# Fitting a nanobody to Immunity protein 10

The starting design is a 118-residue nanobody modelled against Immunity protein 10 from Acetivibrio, where it sits across a set of strands and the adjoining loops.

Target sequence: MSTKLISNFVFAGIEDDVIMVGFADDEFNTKEHLLLQKALEFDEQDIALGHDKVHITYIDELYSSYGGIIKFELINDVIEIQFDKDTAKKLHTEEQLKVMLPQGYDKANLIYHLELMFKDNTDTLFIK

Starting nanobody: EVQLVESGGGLVQPGGSLRLSCAASGYTSRIIARGWYRQAPGKGREFVAAIRRDGSTRYADSVKGRFTISRDNSKNTVYLQMNSLRAEDTAVYYCAAAVFYFLWKNYWGQGTQVTVSS

Structure prediction before any mutation:
């Protein structure tokens, strides 16, 4: 069984040395969102705490995880994400999440930031 | 942690113009979009216009060609130029900001009244 997020708004960029990729149902009345963040650089304390992995927030600020994305696919303007079991539990979601993208999203910009975010785990990201 | 303050509302005759302003303060570096909504008496809050960080804009069909959203990043302020005003534009106008931090969080101003009557 998979969960679906209908994302009408997409953001991808870098701010304060953090790569940010976000999907939201509504730009200014947001009820559902998926946020991915990864710092550009890590110190030894970050690595020891596991904060060198992609940080994931899904819907609720209390539901987050560092790491746990097994596969991230962007195929034909549809995103499918597979989480490991522990991460799915932490995020209070299923192991598979589908994200539907809005018409006219900036695909090149999204791809650029996804590739940057997953550059250390290239087997995780599939773009077609 | 973001505060939004609207100004520029008032009473105007049909066919007239008004310019609304929305100043942002606080932690503004993570604002990814600014927008205007309005709420007429007895109605729900409806979208009017938005401007994104990249400068792209969008408008509700009911205001296209009459309203223009713009910004001055040096003042952390967005503007809504409203021309050719009609009675149906009467509403409280709210500005909004979308902020990408640990959440995709939304902030709203207190609203400014626009009244179009003869």
């Amino acid at each position: 069984m998979s969960t679906k997020l209908i994302s009408n708004f997409v953001f991808a960029g870098i701010e304060d040395d953090v790569i940010m990729v976000g999907f939201a149902d509504d730009e200014f009345n947001t009820k559902e969102h998926l946020l991915l963040q990864k710092a550009l650089e890590f110190d030894e304390q970050d690595i020891a705490l596991g904060h060198d992995k992609v940080h994931i927030t899904y819907i609720d600020e209390l539901y987050s995880s560092y790491g746990g994305i097994i596969k991230f696919e962007l195929i034909n303007d549809v995103i499918e994400i597979q989480f490991d079991k522990d991460t799915a539990k932490k995020l209070h979601t299923e192991e598979q999440l589908k994200v539907m993208l809005p018409q006219g999203y900036d695909k090149a910009n999204l791809i650029y930031h996804l590739e940057l975010m997953f550059k250390d785990n290239t087997d995780t990201l599939f773009i077609k | 942690e973001v505060q939004l303050v609207e100004s520029g509302g008032g009473l105007v005759q049909p066919g007239g113009s008004l310019r609304l302003s929305c100043a942002a303060s606080g932690y503004t570096s993570r604002i990814i979009a600014r927008g205007w909504y309005r709420q007429a008496p007895g109605k729900g809050r409806e979208f009017v216009a938005a401007i994104r960080r990249d400068g792209s804009t969008r408008y509700a069909d009911s205001v296209k060609g009459r309203f223009t959203i713009s910004r001055d990043n040096s003042k952390n302020t967005v503007y809504l130029q409203m021309n050719s005003l009609r009675a149906e534009d009467t509403a409280v106008y709210y500005c909004a900001a979308a902020v990408f931090y640990f959440l995709w969080k939304n902030y709203w101003g207190q609203g400014t009244q626009v009244t179009v009557s003869s």

All structures and binding outcomes here come from computation, and none has been measured. Numbering is sequential along each chain, with no antibody scheme applied.

CDR3 lays F100 and W104 on the strands, around target F9, F11, M20 and L35. Target F28, in a loop, nestles among binder A33, Y37, A50, A96, A98 and W108. Binder arginines supply salt bridges: R30 to target D16, R53 to target E15, and R52 and R58 to target E27. Each mutant is made from the running best, initially this design.

## 1. R30L

In CDR1, R30 pairs with target D16 and lies against E15 and M20. The R30L mutant is predicted to bind less tightly than the running best and is dropped. It yields no reliable pose, but leucine probably suits this acidic patch poorly because it cannot form the salt bridge.

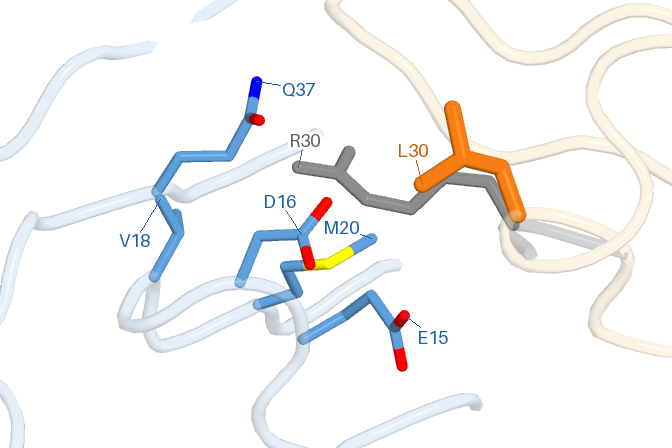
R30L near target E15, D16 and M20, with the old side chain gray, the new one orange and target residues blue. In every panel, a dashed line is a polar contact in that particular model; the discussion ignores those that don't recur across predictions.

## 2. R52Y and F100L

R52 in CDR2 touches target F9 and pairs with E27, while binder F100 covers target F11, M20, V21, G22, L35 and Q37. With R52Y and F100L, the binder is expected to bind more strongly, and both edits carry forward.

Y52 keeps target F9 and hydrogen-bonds to E27. L100 covers a smaller patch, target F11, M20 and L35, and binder W104 trades packing on target L35 for E27. Either edit could account for the gain.

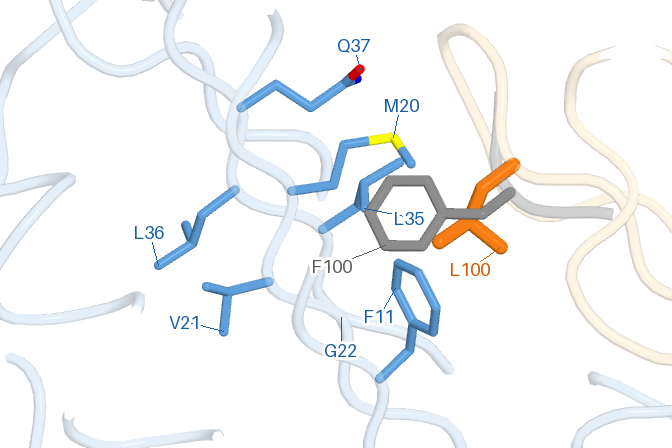
F100L among target F11, M20, L35 and Q37.

## 3. Y52F

Y52F removes the hydroxyl that bonds to target E27, leaving the ring that meets F9. The predicted call is that binding is sharply down, so Y52 stays. No dependable pose emerges, but the likely lesson is that target E27 needs a hydrogen-bond donor here.

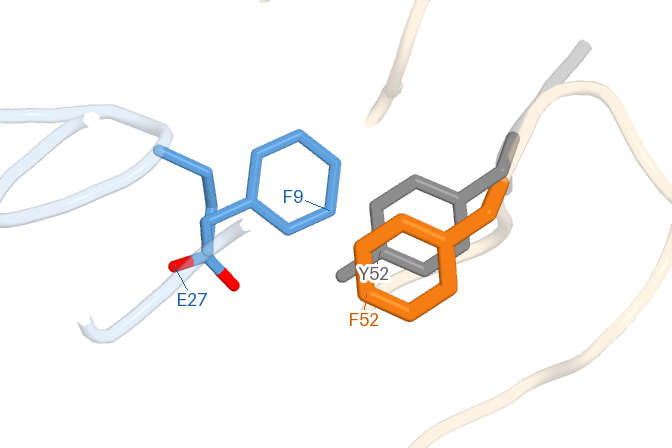
Y52F beside target F9 and E27.

## 4. S29G

S29 in CDR1 only grazes target E15. Applied to the running best, S29G is computed to be binding-neutral and is not kept. Glycine is just as marginal a contact, suggesting that the serine hydroxyl contributes little.

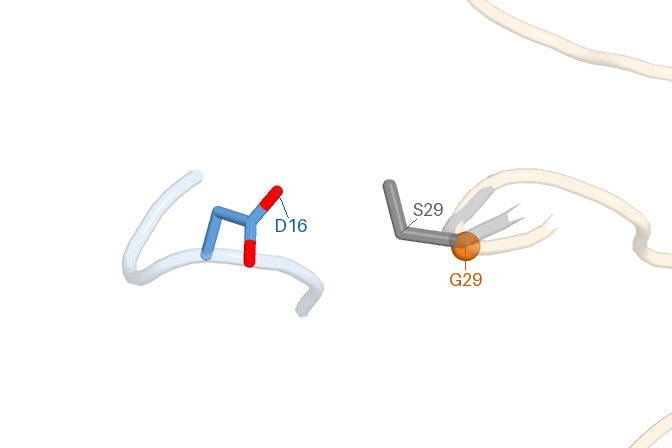
S29G near target D16.

## 5. S29T

S29T adds a methyl group to the same serine at the edge of target E15. In this binder, the edit leaves predicted binding about the same, and S29 remains. Threonine also just brushes target E15, so the position seems too peripheral for small changes to matter.

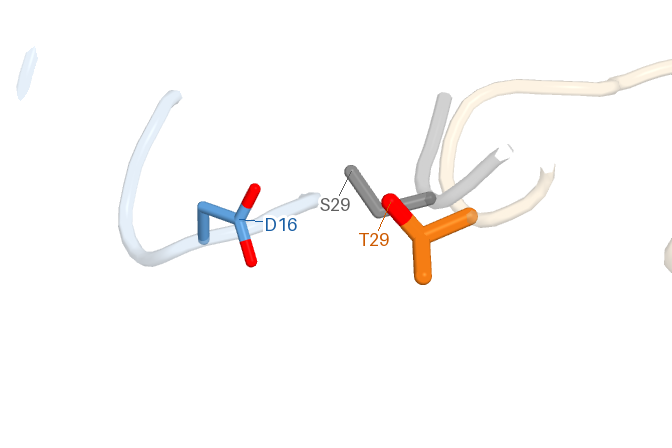
S29T near target D16.

## 6. G35Y

G35 in CDR1 makes glancing contact with target F28. The G35Y mutant is expected to bind far less tightly and is discarded. It cannot be placed with confidence; tyrosine plausibly crowds the space that the target's ring occupies.

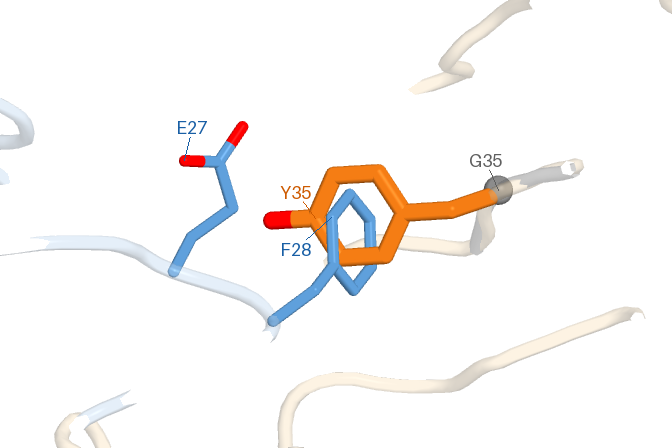
G35Y laid onto the earlier design's pose, with target E27 and F28.

## 7. A97F and W104S

In CDR3, A97 scarcely reaches target F28. W104 lies against target F9, G22, F23, A24, E27, T30 and H33, with hydrogen bonds to E27, T30 and H33. With A97F and W104S, modelled binding is much weaker, and neither is kept.

There is no trustworthy pose to inspect. Serine would give up a broad packing surface, but the added bulk at binder position 97 could also be responsible.

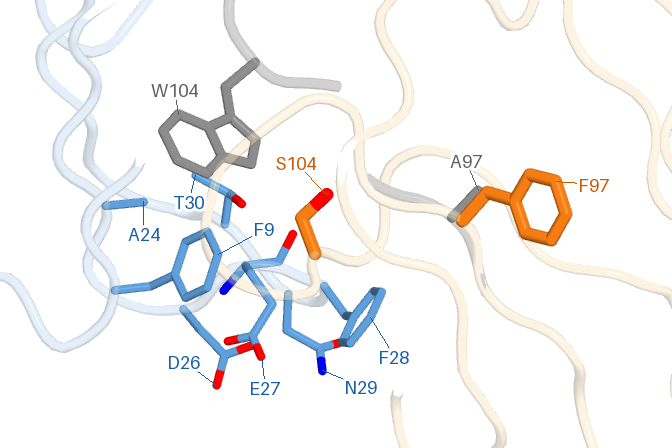
W104S and A97F laid onto the earlier design's pose, near target F9, A24, E27, F28 and T30.

## 8. L103F

L103 in CDR3 rests against target E61. For L103F, predicted binding is up, making this the running best. F103 still meets target E61, while binder L100 loses target L35. The ring may cover the glutamate's methylenes better, though the contacts offer no clear explanation.

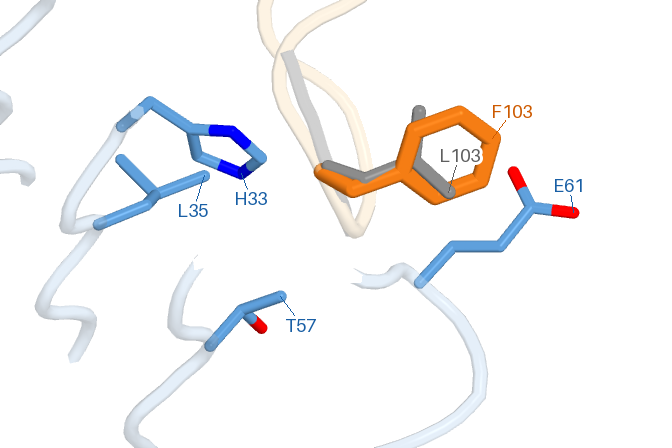
L103F with target H33, L35, T57 and E61.

## 9. A98L and L100F

In CDR3, A98 touches target E27 and F28, and L100 touches target F11 and M20. Together, A98L and L100F are predicted to be roughly neutral, so the running best stands.

L98 reaches target F9 and E27, and F100 adds target L35. Elsewhere, binder Y37 bonds to target D26 and CDR3 gains packing on target H55 and L35, but its backbone bonds to target Q37 and T57 disappear. The edits may each do little, or they may cancel.

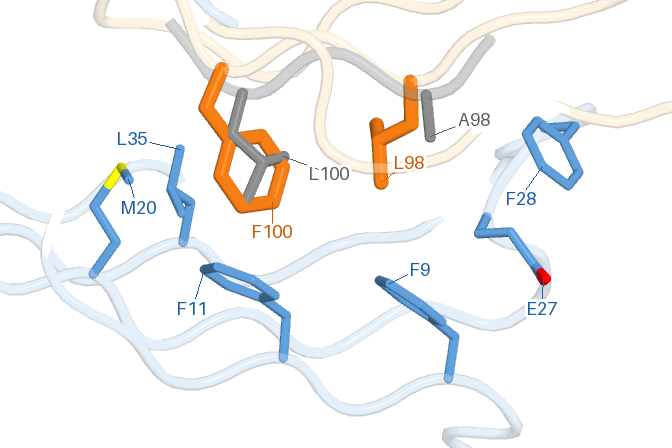
A98L and L100F with target F9, F11, M20, E27, F28 and L35.

## 10. Y52F and W104Y

Binder Y52 and W104 both contact target F9 and hydrogen-bond to E27, with W104 also spanning the strands and bonding to target T30. In this binder, Y52F with W104Y greatly reduces predicted binding, and both are dropped. No convincing pose results. Because Y52F was already very costly alone, this says little about tyrosine at 104.

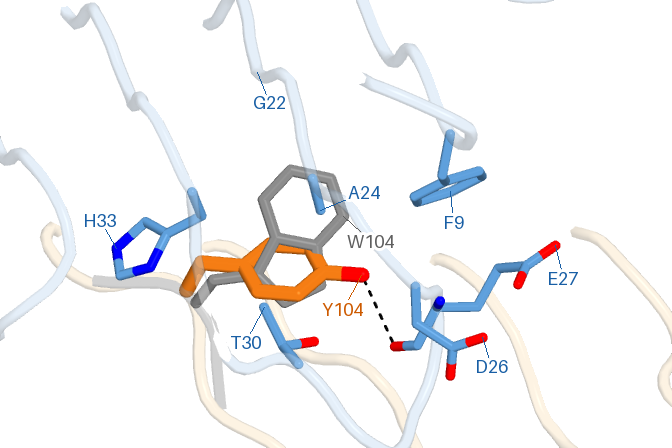
W104Y among target F9, A24, E27, T30 and H33.

## 11. A33S

A33 in CDR1 sits against target F28. The A33S mutant is predicted to bind far less tightly, so alanine stays. The pose is uncertain, but a hydroxyl buried beside that ring might lose its water without finding a new partner.

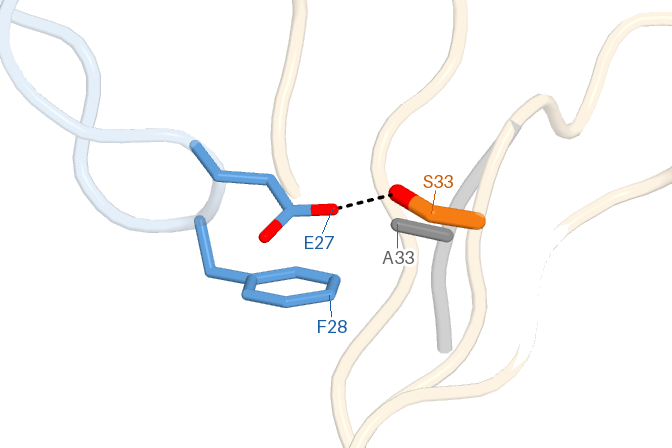
A33S beside target E27 and F28.

## 12. L100F

L100F restores the original ring where leucine touches target F11 and M20. This binder is computed to bind more weakly and is set aside.

F100 regains target V21, G22, L35 and Q37, while binder F102 loses its backbone bond to target T57. Wider contact need not mean better fit: the ring may be too bulky for CDR3 to settle comfortably.

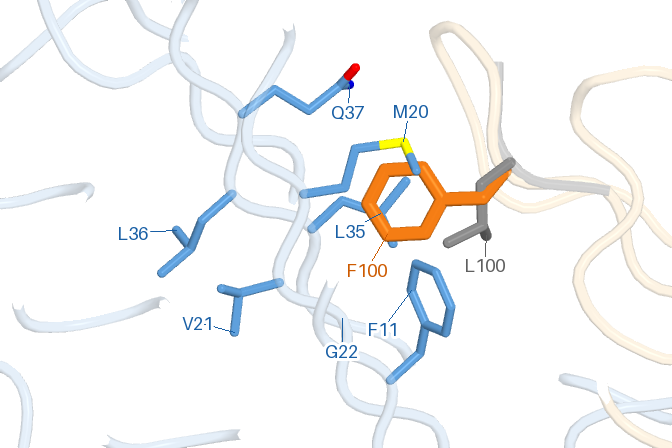
L100F among target F11, M20, V21, G22, L35 and Q37.

## 13. Y52R

Y52R returns arginine to the site where tyrosine lies against target F9 and E27 and bonds to the latter. Predicted binding is down, and Y52 is retained.

The salt bridge returns, but binder A98 and W104 lose their contacts with target E27. Tyrosine probably does best by offering both a ring and a donor. Arginine still supplies a donor, which may be why it costs less than phenylalanine.

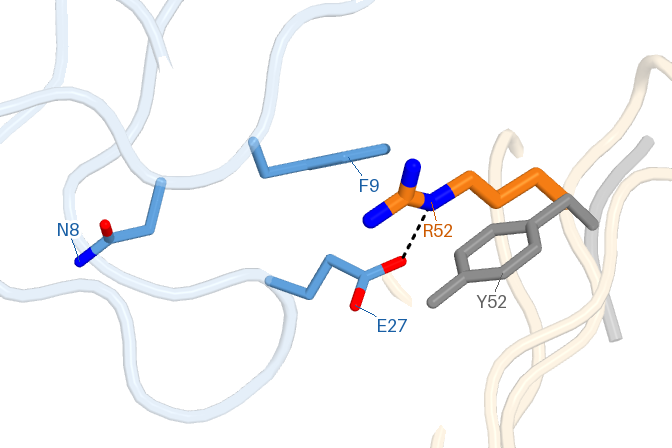
Y52R with target N8, F9 and E27.

## 14. I32L and F102L

I32 in CDR1 touches target F9 and F11, and F102 in CDR3 makes a backbone bond to target T57. Applied together, I32L and F102L disfavor binding in the model and are not kept.

L32 retains only target F11, and the backbone of L102 bonds to target Q37 in place of binder Y101. Binder K105 gains a salt bridge to target E61, but W104 loses target F23 and its bond to the E27 backbone. Those losses may outweigh the gains, though neither edit can be singled out.

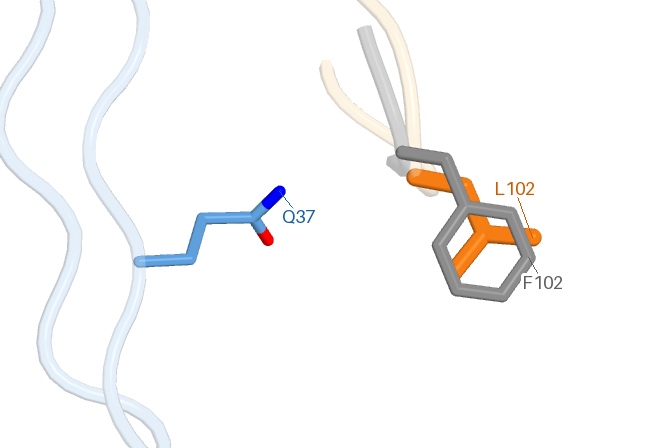
F102L beside target Q37.

## 15. A98L

A98L, now alone, enlarges the alanine next to target E27 and F28. In this binder, it boosts predicted binding and carries forward.

L98 exchanges target F28 for F9, which binder I32 releases. Binder F102 gains target H55, W104 gains target L35, and K105 pairs with target E61, although the backbone bonds to target Q37 and T57 go. Leucine likely fills hydrophobic space beside target F9, a benefit that L100F apparently offset in mutant 9.

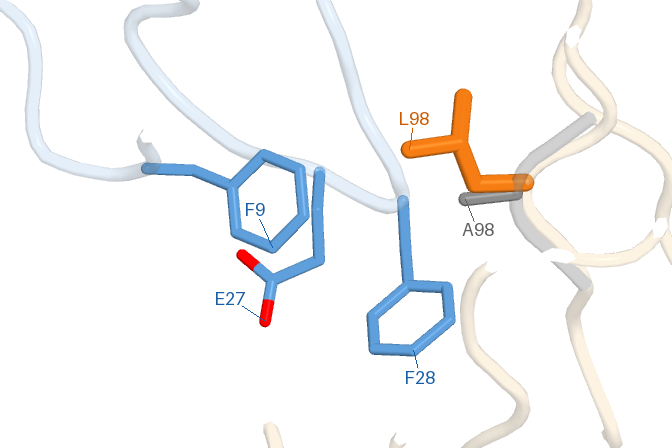
A98L with target F9, E27 and F28.

## 16. L100I

Binder L100 rests on target F11 and M20. The L100I mutant is expected to bind more tightly and becomes the running best. I100 keeps target M20 and swaps F11 for L35. Since the side chains are the same size, the gain probably comes from shape, with branching nearer the backbone suiting this patch.

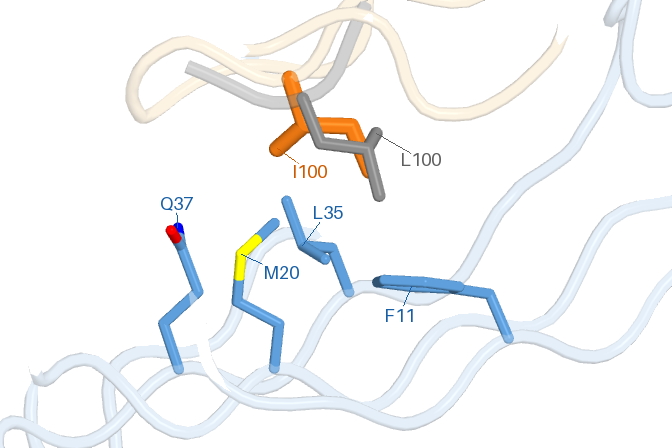
L100I among target F11, M20, L35 and Q37.

## 17. R53S

R53 in CDR2 leans on target E15 and forms a salt bridge with it. With R53S, the binder is predicted to bind about as strongly, and R53 stays. Serine makes no persistent target contact, so the bridge seems to add little, perhaps because water competes for both charges.

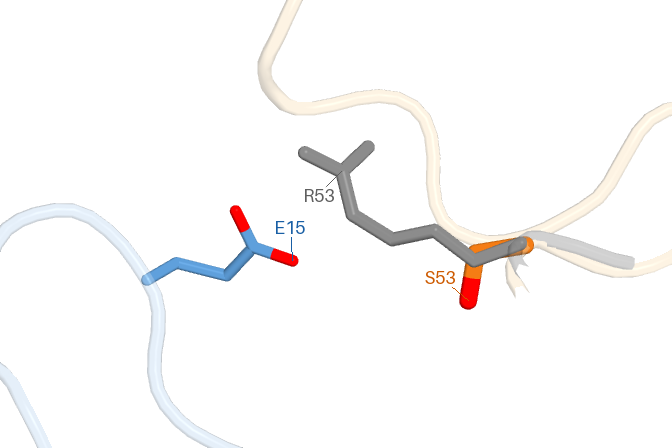
R53S beside target E15.

## 18. R34P

R34 in CDR1 hardly touches target F28. For R34P, computed binding is steeply down, and the edit is rejected. The complex has no well-defined pose. Proline removes a backbone NH and restricts the chain, which could distort the neighboring pocket for target F28.

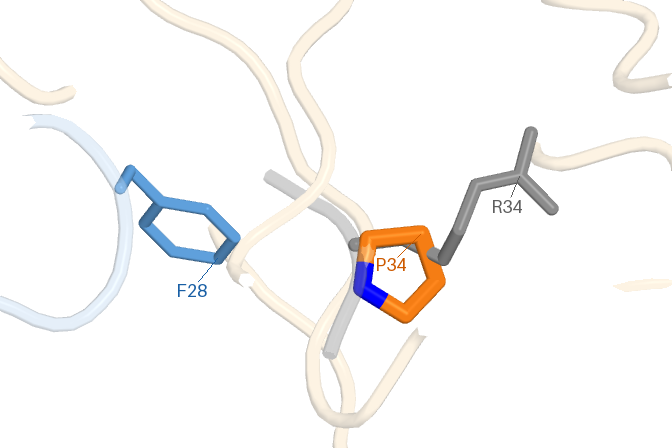
R34P laid onto the earlier design's pose, with target F28.

## What this target wants

The overall best is mutant 16, carrying R52Y, A98L, F100I and L103F relative to the start. It is predicted to bind far better than the starting design, with a confidently modelled interface.

Final nanobody: EVQLVESGGGLVQPGGSLRLSCAASGYTSRIIARGWYRQAPGKGREFVAAIYRDGSTRYADSVKGRFTISRDNSKNTVYLQMNSLRAEDTAVYYCAALVIYFFWKNYWGQGTQVTVSS

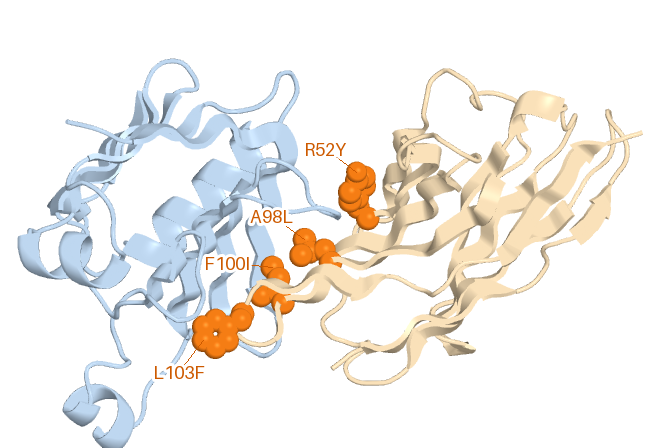
The final complex, with the target pale blue, the binder pale orange and side chains that differ from the start as orange spheres.

The predictions favor a largely nonpolar pocket for target F28, lined by binder A33, Y37, A50, A96 and W108. They favor a ring with a hydrogen-bond donor at binder position 52, serving target F9 and E27. In CDR3, they prefer leucine at 98 against target F9, isoleucine at 100 against target M20 and L35, and phenylalanine at 103 beside target E61. Binder W104 and N106 appear to anchor the interface around target T30, though neither is edited alone.

Among the charges, binder R30 facing target D16 looks worth keeping, whereas R53 appears dispensable. Binder position 29 tolerates the small residues tried. The changes to avoid, as modelled, are removing the donor at 52, returning phenylalanine to 100, and disturbing the pocket for target F28 with a hydroxyl at 33, proline at 34 or bulk at 35.